The target is a HigA2-like helix-turn-helix domain-containing protein from Comamonadaceae.

Target sequence: MAASSPTVHERARKTQMTILRALQEPGRQVALATSMGISESTVSRLKNDQLEQFSELLAHLGLKVVNQEMQCFPPDQIQALLTLSKVHLASIERPDQLVWE

Starting antibody Fv, numbered sequentially along each chain: VH: DVQLQESGPSLVKPSQTLSLTCSVTGDSSTSILYSWIRKFPGNRLEYMGYVLFGRRIYYNPSLKSRISITRDTSKNQYYLDLNSVTTEDTATYYCANDLYGYWGQGTLVTVSA VL: DIVLTQSPATLSVTPGNSVSLSCRASQSVGNYLHWYQQKSHESPRLLIKYASTLESGIPSRFRGRGRGTRFRLSINSVETEDFGMYFCQQDDSDPLTFGGGTKLEIK

The two are predicted to dock like this:
Amino acid sequence: MAASSPTVHERARKTQMTILRALQEPGRQVALATSMGISESTVSRLKNDQLEQFSELLAHLGLKVVNQEMQCFPPDQIQALLTLSKVHLASIERPDQLVWE
Amino acid sequence: DVQLQESGPSLVKPSQTLSLTCSVTGDSSTSILYSWIRKFPGNRLEYMGYVLFGRRIYYNPSLKSRISITRDTSKNQYYLDLNSVTTEDTATYYCANDLYGYWGQGTLVTVSA
Amino acid sequence: DIVLTQSPATLSVTPGNSVSLSCRASQSVGNYLHWYQQKSHESPRLLIKYASTLESGIPSRFRGRGRGTRFRLSINSVETEDFGMYFCQQDDSDPLTFGGGTKLEIK
């Protein structure tokens, strides 16, 4: 069997749960309300009423949510790095080539 | 804190419907994701399904023709119905809050004639 | 279905020593792998979410690592309160599945 890609519904669930788990940390909803300049009840309505449909929307658009510090590379850049690493390792013939001086 | 407790009959006859209630107490002010999970003899766990605030419901395909998960928000209760049970449905049944990672204490349901 | 294989099935350890528990997935689950603890006569509780993020209130002696198909839960300096069952669980693909568990017991 080939490994399957996640379905649209699986991706929507993962997005929704990722956001909900981020919001469940103690004090996070209060801090979010403060930083956004909205009420805590508005944050709760966004979480409970809007998030499911928005997560579905993102999944149907082929989009996902990642942490801001994540970095993405195009697949061809990753392949190029792998190819160069293979060539470099193949040129090593003796252990003393891994030391300098 | 959120606390969960399963309740319902401990013995069900084959071909009948197994019906369980999950009562949720504590500071759960909103419906979040709640799940039904069962543990068979031999410690195998099976994820039966979940409900997320009544809009996103998922049932394990192996149970889809037999399972129903519903809720009553005024009572803060979640319900499991499993139709047409057999002895292979004998298990300890848990409800769980997936956001906080807490499960109820579990209730053993035995299916026998 | 994604099969999660936990090893060893039972792990005996003297308190104060460190242990590592394994969970292997039959196909990649990314970081959508979570760890639960269940002590005797208690409810399961979440220890680690998304492979490596410690749940609030869980002691720092617990550490998760891994991505894709291979995951480990480490407990540094095991305490007597740590004995019990440990399960991995994936929510990358439906149906959601659990590993068979590892029993951590006193040596």
């Amino acid at each position: 069997m080939a490994a399957s890609s996640p379905t649209v519904h699986e991706r929507a669930r993962k997005t929704q749960m990722t956001i909900l788990r981020a919001l469940q940390e103690p004090g996070r909803q209060v801090a979010l309300a403060t930083s956004m300049g909205i009420s805590e009840s508005t944050v709760s309505r966004l979480k409970n009423d809007q998030l499911e449909q928005f997560s579905e929307l993102l999944a149907h658009l082929g989009l996902k949510v990642v942490n801001q510090e994540m970095q993405c590379f195009p697949p061809d850049q990753i392949q190029a790095l792998l190819t160069l690493s293979k060539v470099h390792l193949a040129s090593i013939e003796r252990p003393d080539q891994l030391v300098w001086e | 804190d959120v606390q969960l407790q399963e309740s319902g009959p401990s013995l069900v006859k084959p071909s009948q419907t197994l019906s369980l209630t999950c009562s949720v107490t504590g500071d759960s002010s909103t419906s979040i994701l709640y799940s039904w999970i069962r543990k068979f003899p031999g410690n195998r766990l099976e994820y039966m399904g979940y409900v997320l605030f009544g809009r996103r419901i998922y049932y394990n395909p192996s149970l889809k023709s037999r399972i129903s998960i519903t809720r009553d928000t005024s009572k803060n209760q979640y319900y499991l119905d499993l139709n047409s049970v057999t002895t292979e449905d004998t298990a300890t049944y848990y409800c769980a809050n997936d956001l906080y990672g807490y499960w109820g204490q579990g209730t053993l349901v035995t299916v026998s004639a | 279905d994604i099969v999660l294989t936990q090893s060893p099935a039972t792990l005996s350890v003297t308190p104060g020593n460190s242990v590592s528990l394994s969970c292997r997935a039959s196909q990649s689950v990314g970081n959508y792998l979570h760890w639960y603890q269940q002590k005797s006569h208690e409810s399961p509780r979440l220890l680690i979410k998304y492979a490596s993020t410690l749940e609030s209130g869980i002691p720092s002696r617990f550490r998760g690592r891994g991505r894709g198909t291979r995951f480990r839960l480490s407990i540094n300096s095991v305490e007597t309160e740590d004995f019990g069952m440990y399960f991995c669980q994936q929510d990358d693909s439906d149906p959601l599945t659990f590993g068979g568990g590892t029993k951590l017991e006193i040596k």

Nothing here was measured: every structure and every effect on binding is a model's prediction.

## Variant 1

For VH L99Y with VL Y32N/D91E, we'd expect weaker binding than the starting design's. VH L99, in CDR-H3, had nestled against target M17, L20, R21 and Q24. VL Y32 had lain against target K14, and VL D91 had formed a salt bridge with R21. The variant couldn't be placed reliably, so we couldn't tell which change hurt.

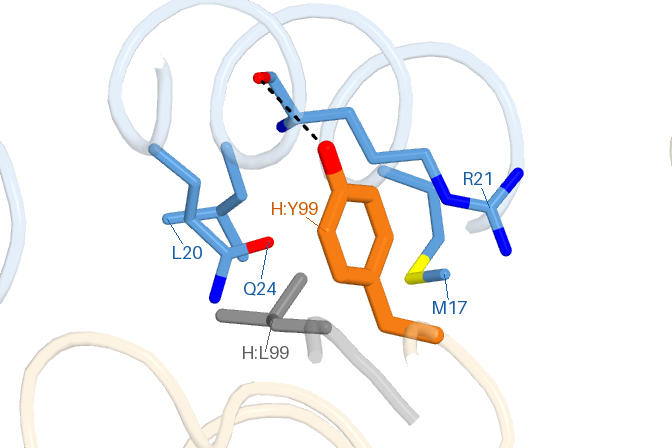
VH L99Y beside target M17, L20, R21 and Q24, with the old side chain gray, the new one orange and target residues blue. These views use one predicted model apiece and draw its polar contacts as dashes; the text goes by what most predictions agree on, which may be fewer bonds.

## Variant 2

The VH S31Y/Y50S variant's predicted grip was looser than before. VH S31 had only grazed target N48, while Y50, in CDR-H2, had rested against target R13. Losing an aromatic ring beside arginine may have been costly, but the model offered no dependable arrangement to check.

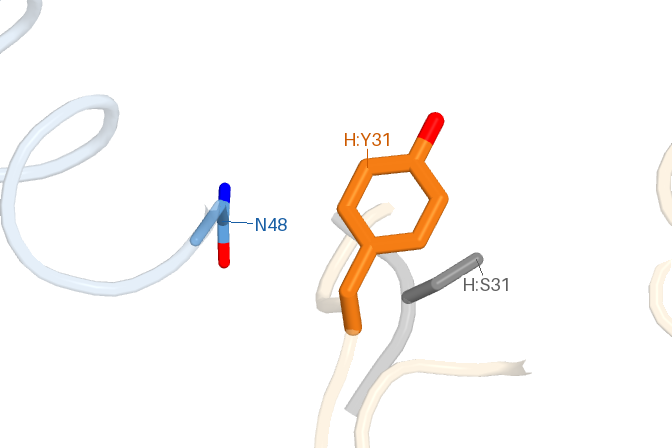
VH S31Y near target N48.

## Variant 3

In predicted binding, VH T30S/L33F was neither a gain nor a loss. In CDR-H1, the new serine just brushed target K47, and phenylalanine met M17 as leucine had. The larger hydrophobic side chain apparently added little, and we kept the starting design.

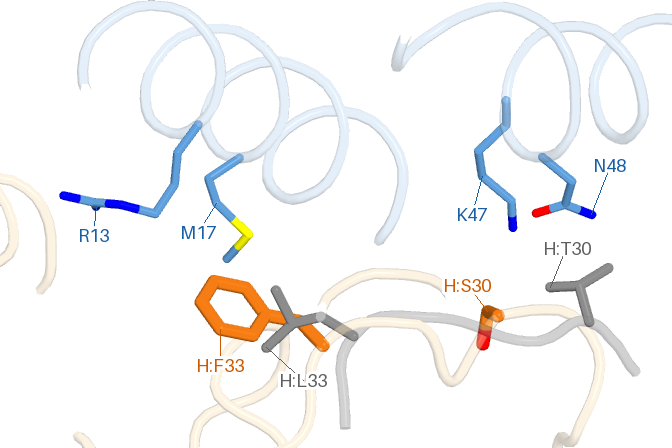
VH T30S/L33F near target R13, M17, K47 and N48.

## Variant 4

When VH R56Y/I57L and VL D92N were introduced, the modelled complex was weaker. VH R56 had formed salt bridges with target E52 and E56, and VL D92 with K14; VH I57 had no lasting contact. Removing charge partners on both chains was a plausible cause, though the variant's placement was uncertain.

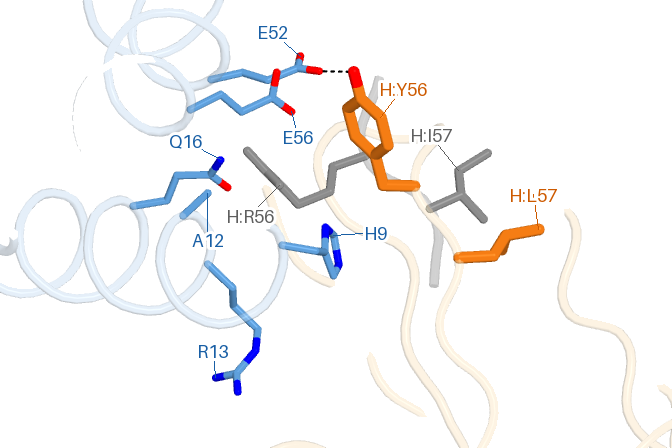
VH R56Y/I57L near target H9, R13, Q16, E52 and E56.

## Variant 5

For VH T30S with VL S93Y, we'd expect binding on par with the running best's. VH position 30 made no consistent contact. In CDR-L3, serine had skimmed target E10 and R13, whereas tyrosine hydrogen-bonded to the target's S4 backbone and leaned on S5 and P6. Those new contacts brought no evident benefit.

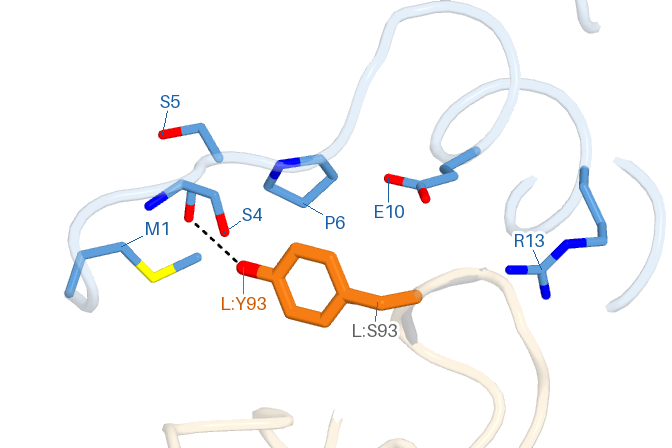
VL S93Y near target S4, S5, P6, E10 and R13.

## Variant 6

With VH L52V/L99F and VL Y32F, the predicted grip loosened. These positions had touched target Q16, the M17-to-Q24 patch and K14, respectively. Each mutation looked conservative, yet together they left no trustworthy model of the complex, and no single one could be blamed.

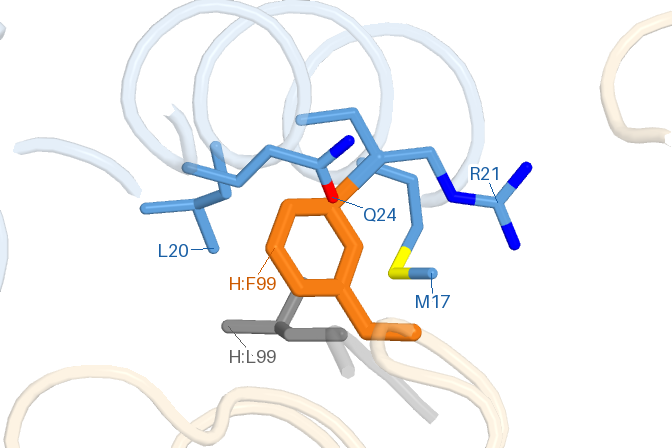
VH L99F beside target M17, L20, R21 and Q24.

## Variant 7

In predicted binding, VH F53I/D98M with VL S93R was an improvement, and it became the running best. VL R93 hydrogen-bonded to the target's S4 and S5 loop and formed a salt bridge with E10. Where tyrosine had also reached that loop, arginine added a complementary charge.

VH I53 kept the contact with target N48 and gained a backbone hydrogen bond to E52. VH M98 bonded through its backbone to target R21, which the aspartate had hardly reached. Nearby, VH Y50 picked up target H9 and VH L52 lost Q16. The three mutations shared the credit.

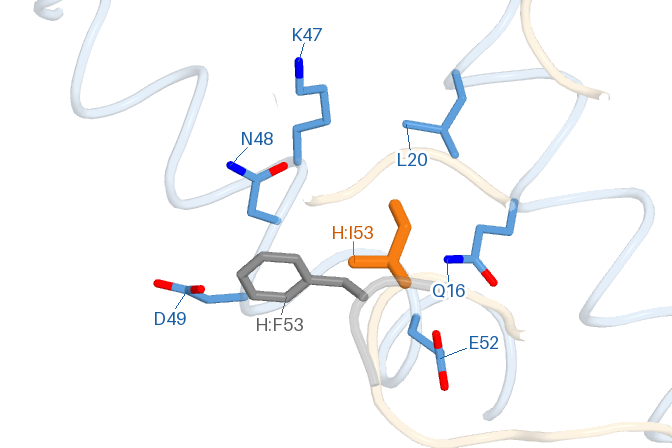
VH F53I near target Q16, L20, K47, N48 and E52.

## Variant 8

Introducing VL K49T/L96K weakened the modelled complex. Framework K49 traded its salt bridge with target E25 for a threonine resting on R21. In CDR-L3, K96 put a positive charge beside target R13, which leucine had scarcely touched. Repulsion seemed a likely contributor, especially as VH Y50 lost its hydrogen bond to that arginine.

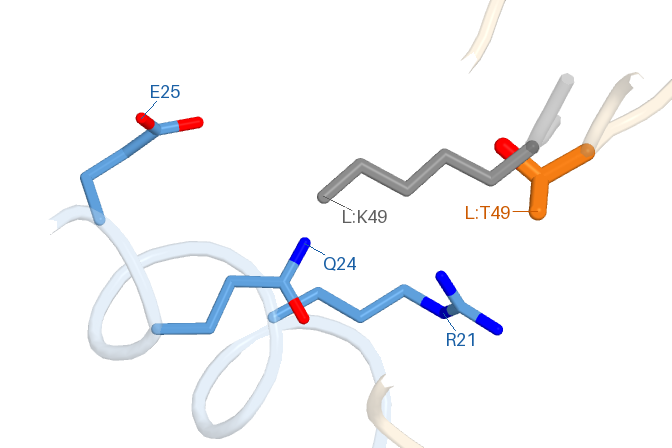
VL K49T near target R21, Q24 and E25.

## Variant 9

For VH L99H with VL Y32K/D94N, we'd expect binding far weaker than the running best's. The mutations put a polar ring at the target's M17 and L20 patch, placed lysine where tyrosine had met K14, and removed the acid paired with R13. Each was a plausible liability, but no reliable structure emerged to separate them.

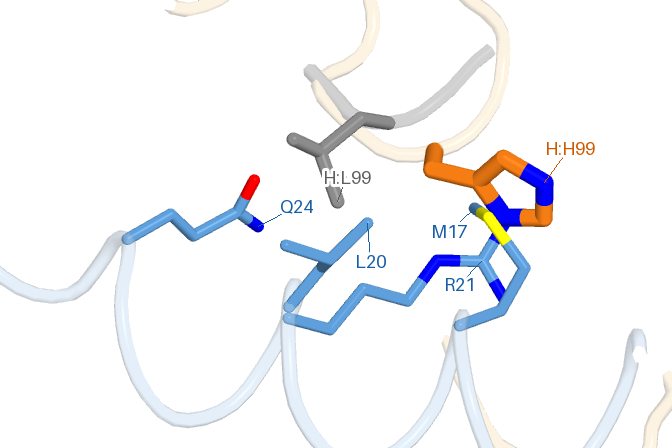
VH L99H laid onto the earlier design's pose, beside target M17, L20, R21 and Q24.

## Variant 10

The VH I32S/R55G/R56S variant's predicted grip was tighter, making it the running best. VH position 32 had no stable contact, and 55 only grazed target E52, before and after. VH R56 gave up target H9 and its salt bridge with E56, but the serine hydrogen-bonded to E52 through both backbone and side chain.

VH I53 also gained contacts with target Q16 and K47, although VH L99 lost M17 and Q24. Smaller side chains may have let CDR-H2 settle more snugly. Evidently VH R56's charge was dispensable here.

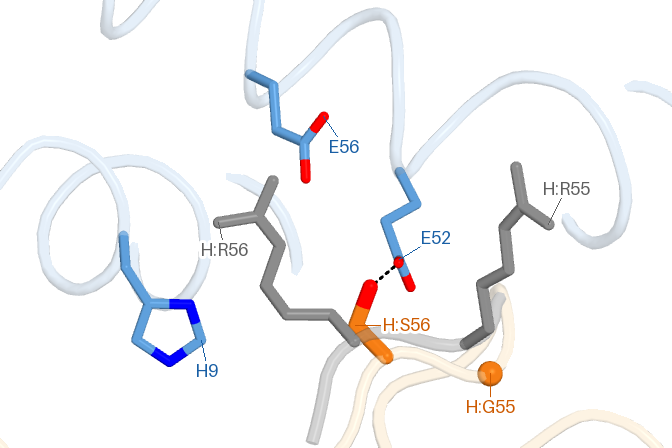
VH R55G/R56S near target H9, E52 and E56.

## Variant 11

In predicted binding, VH S31D/G55P/L99F neither gained nor lost ground. VH F99 extended leucine's reach from target L20 and R21 to M17 and Q24. However, VH D31 lost serine's hydrogen bond to target N48, and VH Y100 lost Q24, while P55 remained peripheral. Gains and losses may have cancelled, so we kept variant 10.

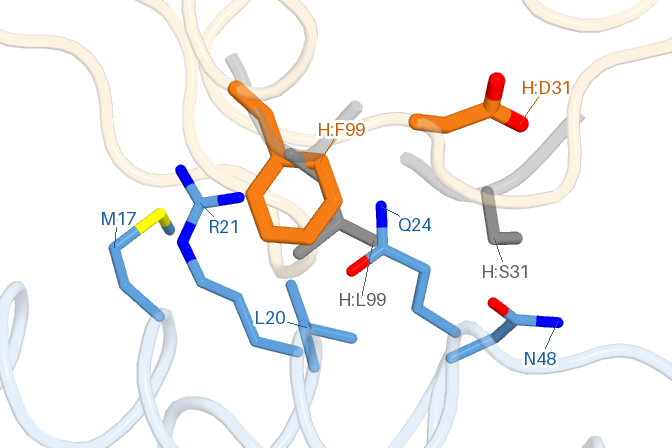
VH S31D/L99F near target M17, L20, R21, Q24 and N48.

## Variant 12

When VH Y50I/Y58L was introduced, the modelled complex was far weaker. VH I50 still touched target R13, but lacked tyrosine's hydrogen bonds to H9 and R13. VH L58 touched target H9, E10 and R13, more than its predecessor had. Hydrophobic contact seemed a poor substitute for hydrogen bonding on this polar surface, and both variants that replaced VH Y50 had now fared worse.

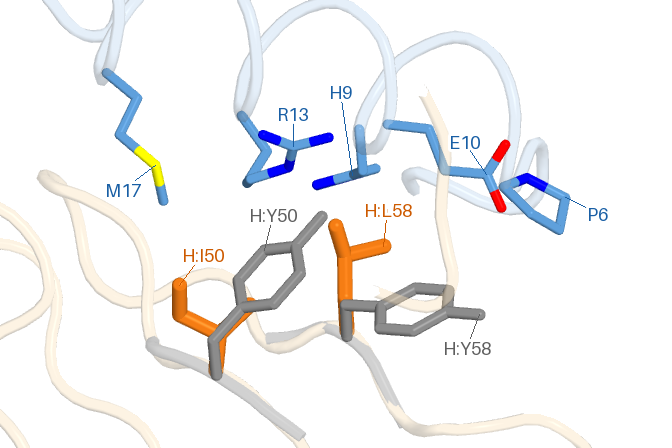
VH Y50I/Y58L, with the old binder laid onto the new pose, near target H9, E10 and R13.

## Variant 13

For VH L33F/I53P, we'd expect weaker binding than the running best's. VH F33 kept target M17 but lost L20. VH P53 lost contact with target K47 and the backbone hydrogen bond to Q16. Proline is rigid and lacks a backbone NH, and L33F had been tolerated in variant 3, so suspicion fell mainly on I53P.

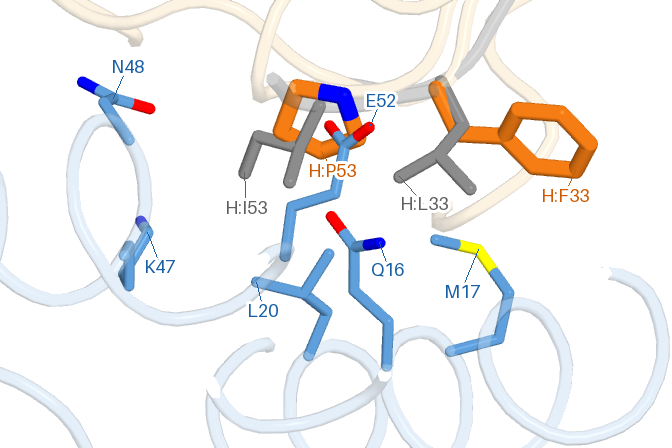
VH L33F/I53P near target Q16, M17, L20 and K47.

## Variant 14

The predicted grip of VH S31I/G54L was looser than before. Isoleucine couldn't reproduce serine's hydrogen bond to target N48. VH L54 kept glycine's backbone bond to target E52 and added contact with E52 and Q53, but neighboring VH I53 lost its bond to Q16. The added bulk may have displaced the loop.

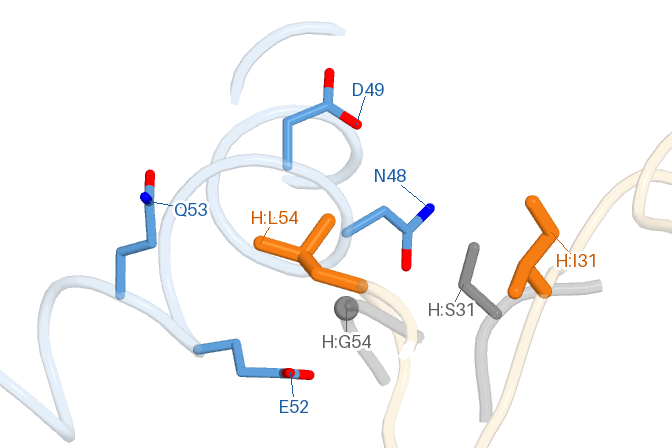
VH S31I/G54L near target N48, D49, E52 and Q53.

## Variant 15

In predicted binding, VH L33V with VL L96F improved on the running best and was carried forward. VL F96 settled against target R13, which leucine had only skimmed. An aromatic ring can interact favorably with arginine, whereas lysine here had brought a like charge.

VH V33 kept target M17 and released L20, while VH M98 and L99 both gained M17. Hydrogen bonds from VH S31, M98 and the S56 side chain were lost. Better packing may have outweighed them, though neither mutation was tested alone.

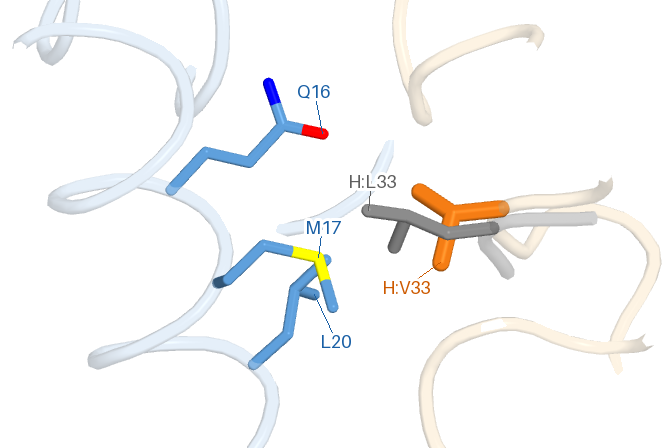
VH L33V near target Q16, M17 and L20.

## What the target wants

Variant 15 was the best overall, predicted to bind far better than the start and with a confidently modelled interface. It carried VH I32S/L33V/F53I/R55G/R56S/D98M and VL S93R/L96F.

Final design: VH: DVQLQESGPSLVKPSQTLSLTCSVTGDSSTSSVYSWIRKFPGNRLEYMGYVLIGGSIYYNPSLKSRISITRDTSKNQYYLDLNSVTTEDTATYYCANMLYGYWGQGTLVTVSA VL: DIVLTQSPATLSVTPGNSVSLSCRASQSVGNYLHWYQQKSHESPRLLIKYASTLESGIPSRFRGRGRGTRFRLSINSVETEDFGMYFCQQDDRDPFTFGGGTKLEIK

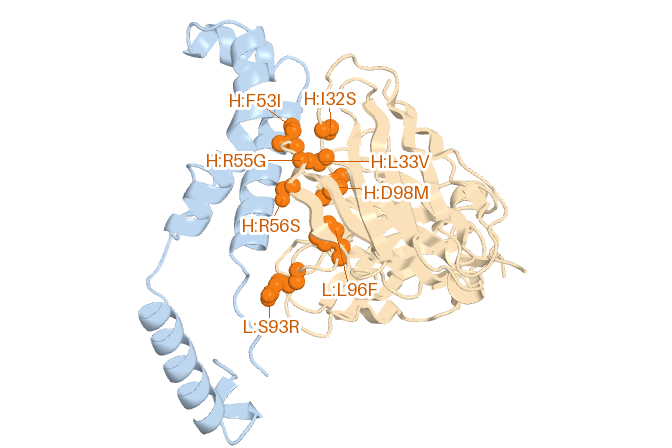
The whole final complex, with the target pale blue, the binder pale orange and side chains that differ from the start as orange spheres.

The predictions favored surrounding target R13 with aromatics at VH 50 and VL 96, including a tyrosine hydroxyl at VH 50. They also favored matched charges along CDR-L3: VL D92 for target K14, VL R93 for E10 and the adjacent loop, and VL D94 for R13.

At the target's M17, L20 and R21 patch, they favored hydrophobic side chains at VH 33, 98 and 99, with no clear reward for extra bulk. Tyrosines at VL 32, VL 50 and VH 100 bordered it, against target K14, R21 and Q24. In CDR-H2, they favored isoleucine at VH 53 followed by small residues at 54 to 56, with the backbone bonding to target Q16 and E52.

Since mutations came in groups, the warnings remained inferences. The predictions argued against positive charges beside target R13 or K14, removing the CDR-L3 acids or VH Y50, and placing proline at VH 53 or bulk at VH 54.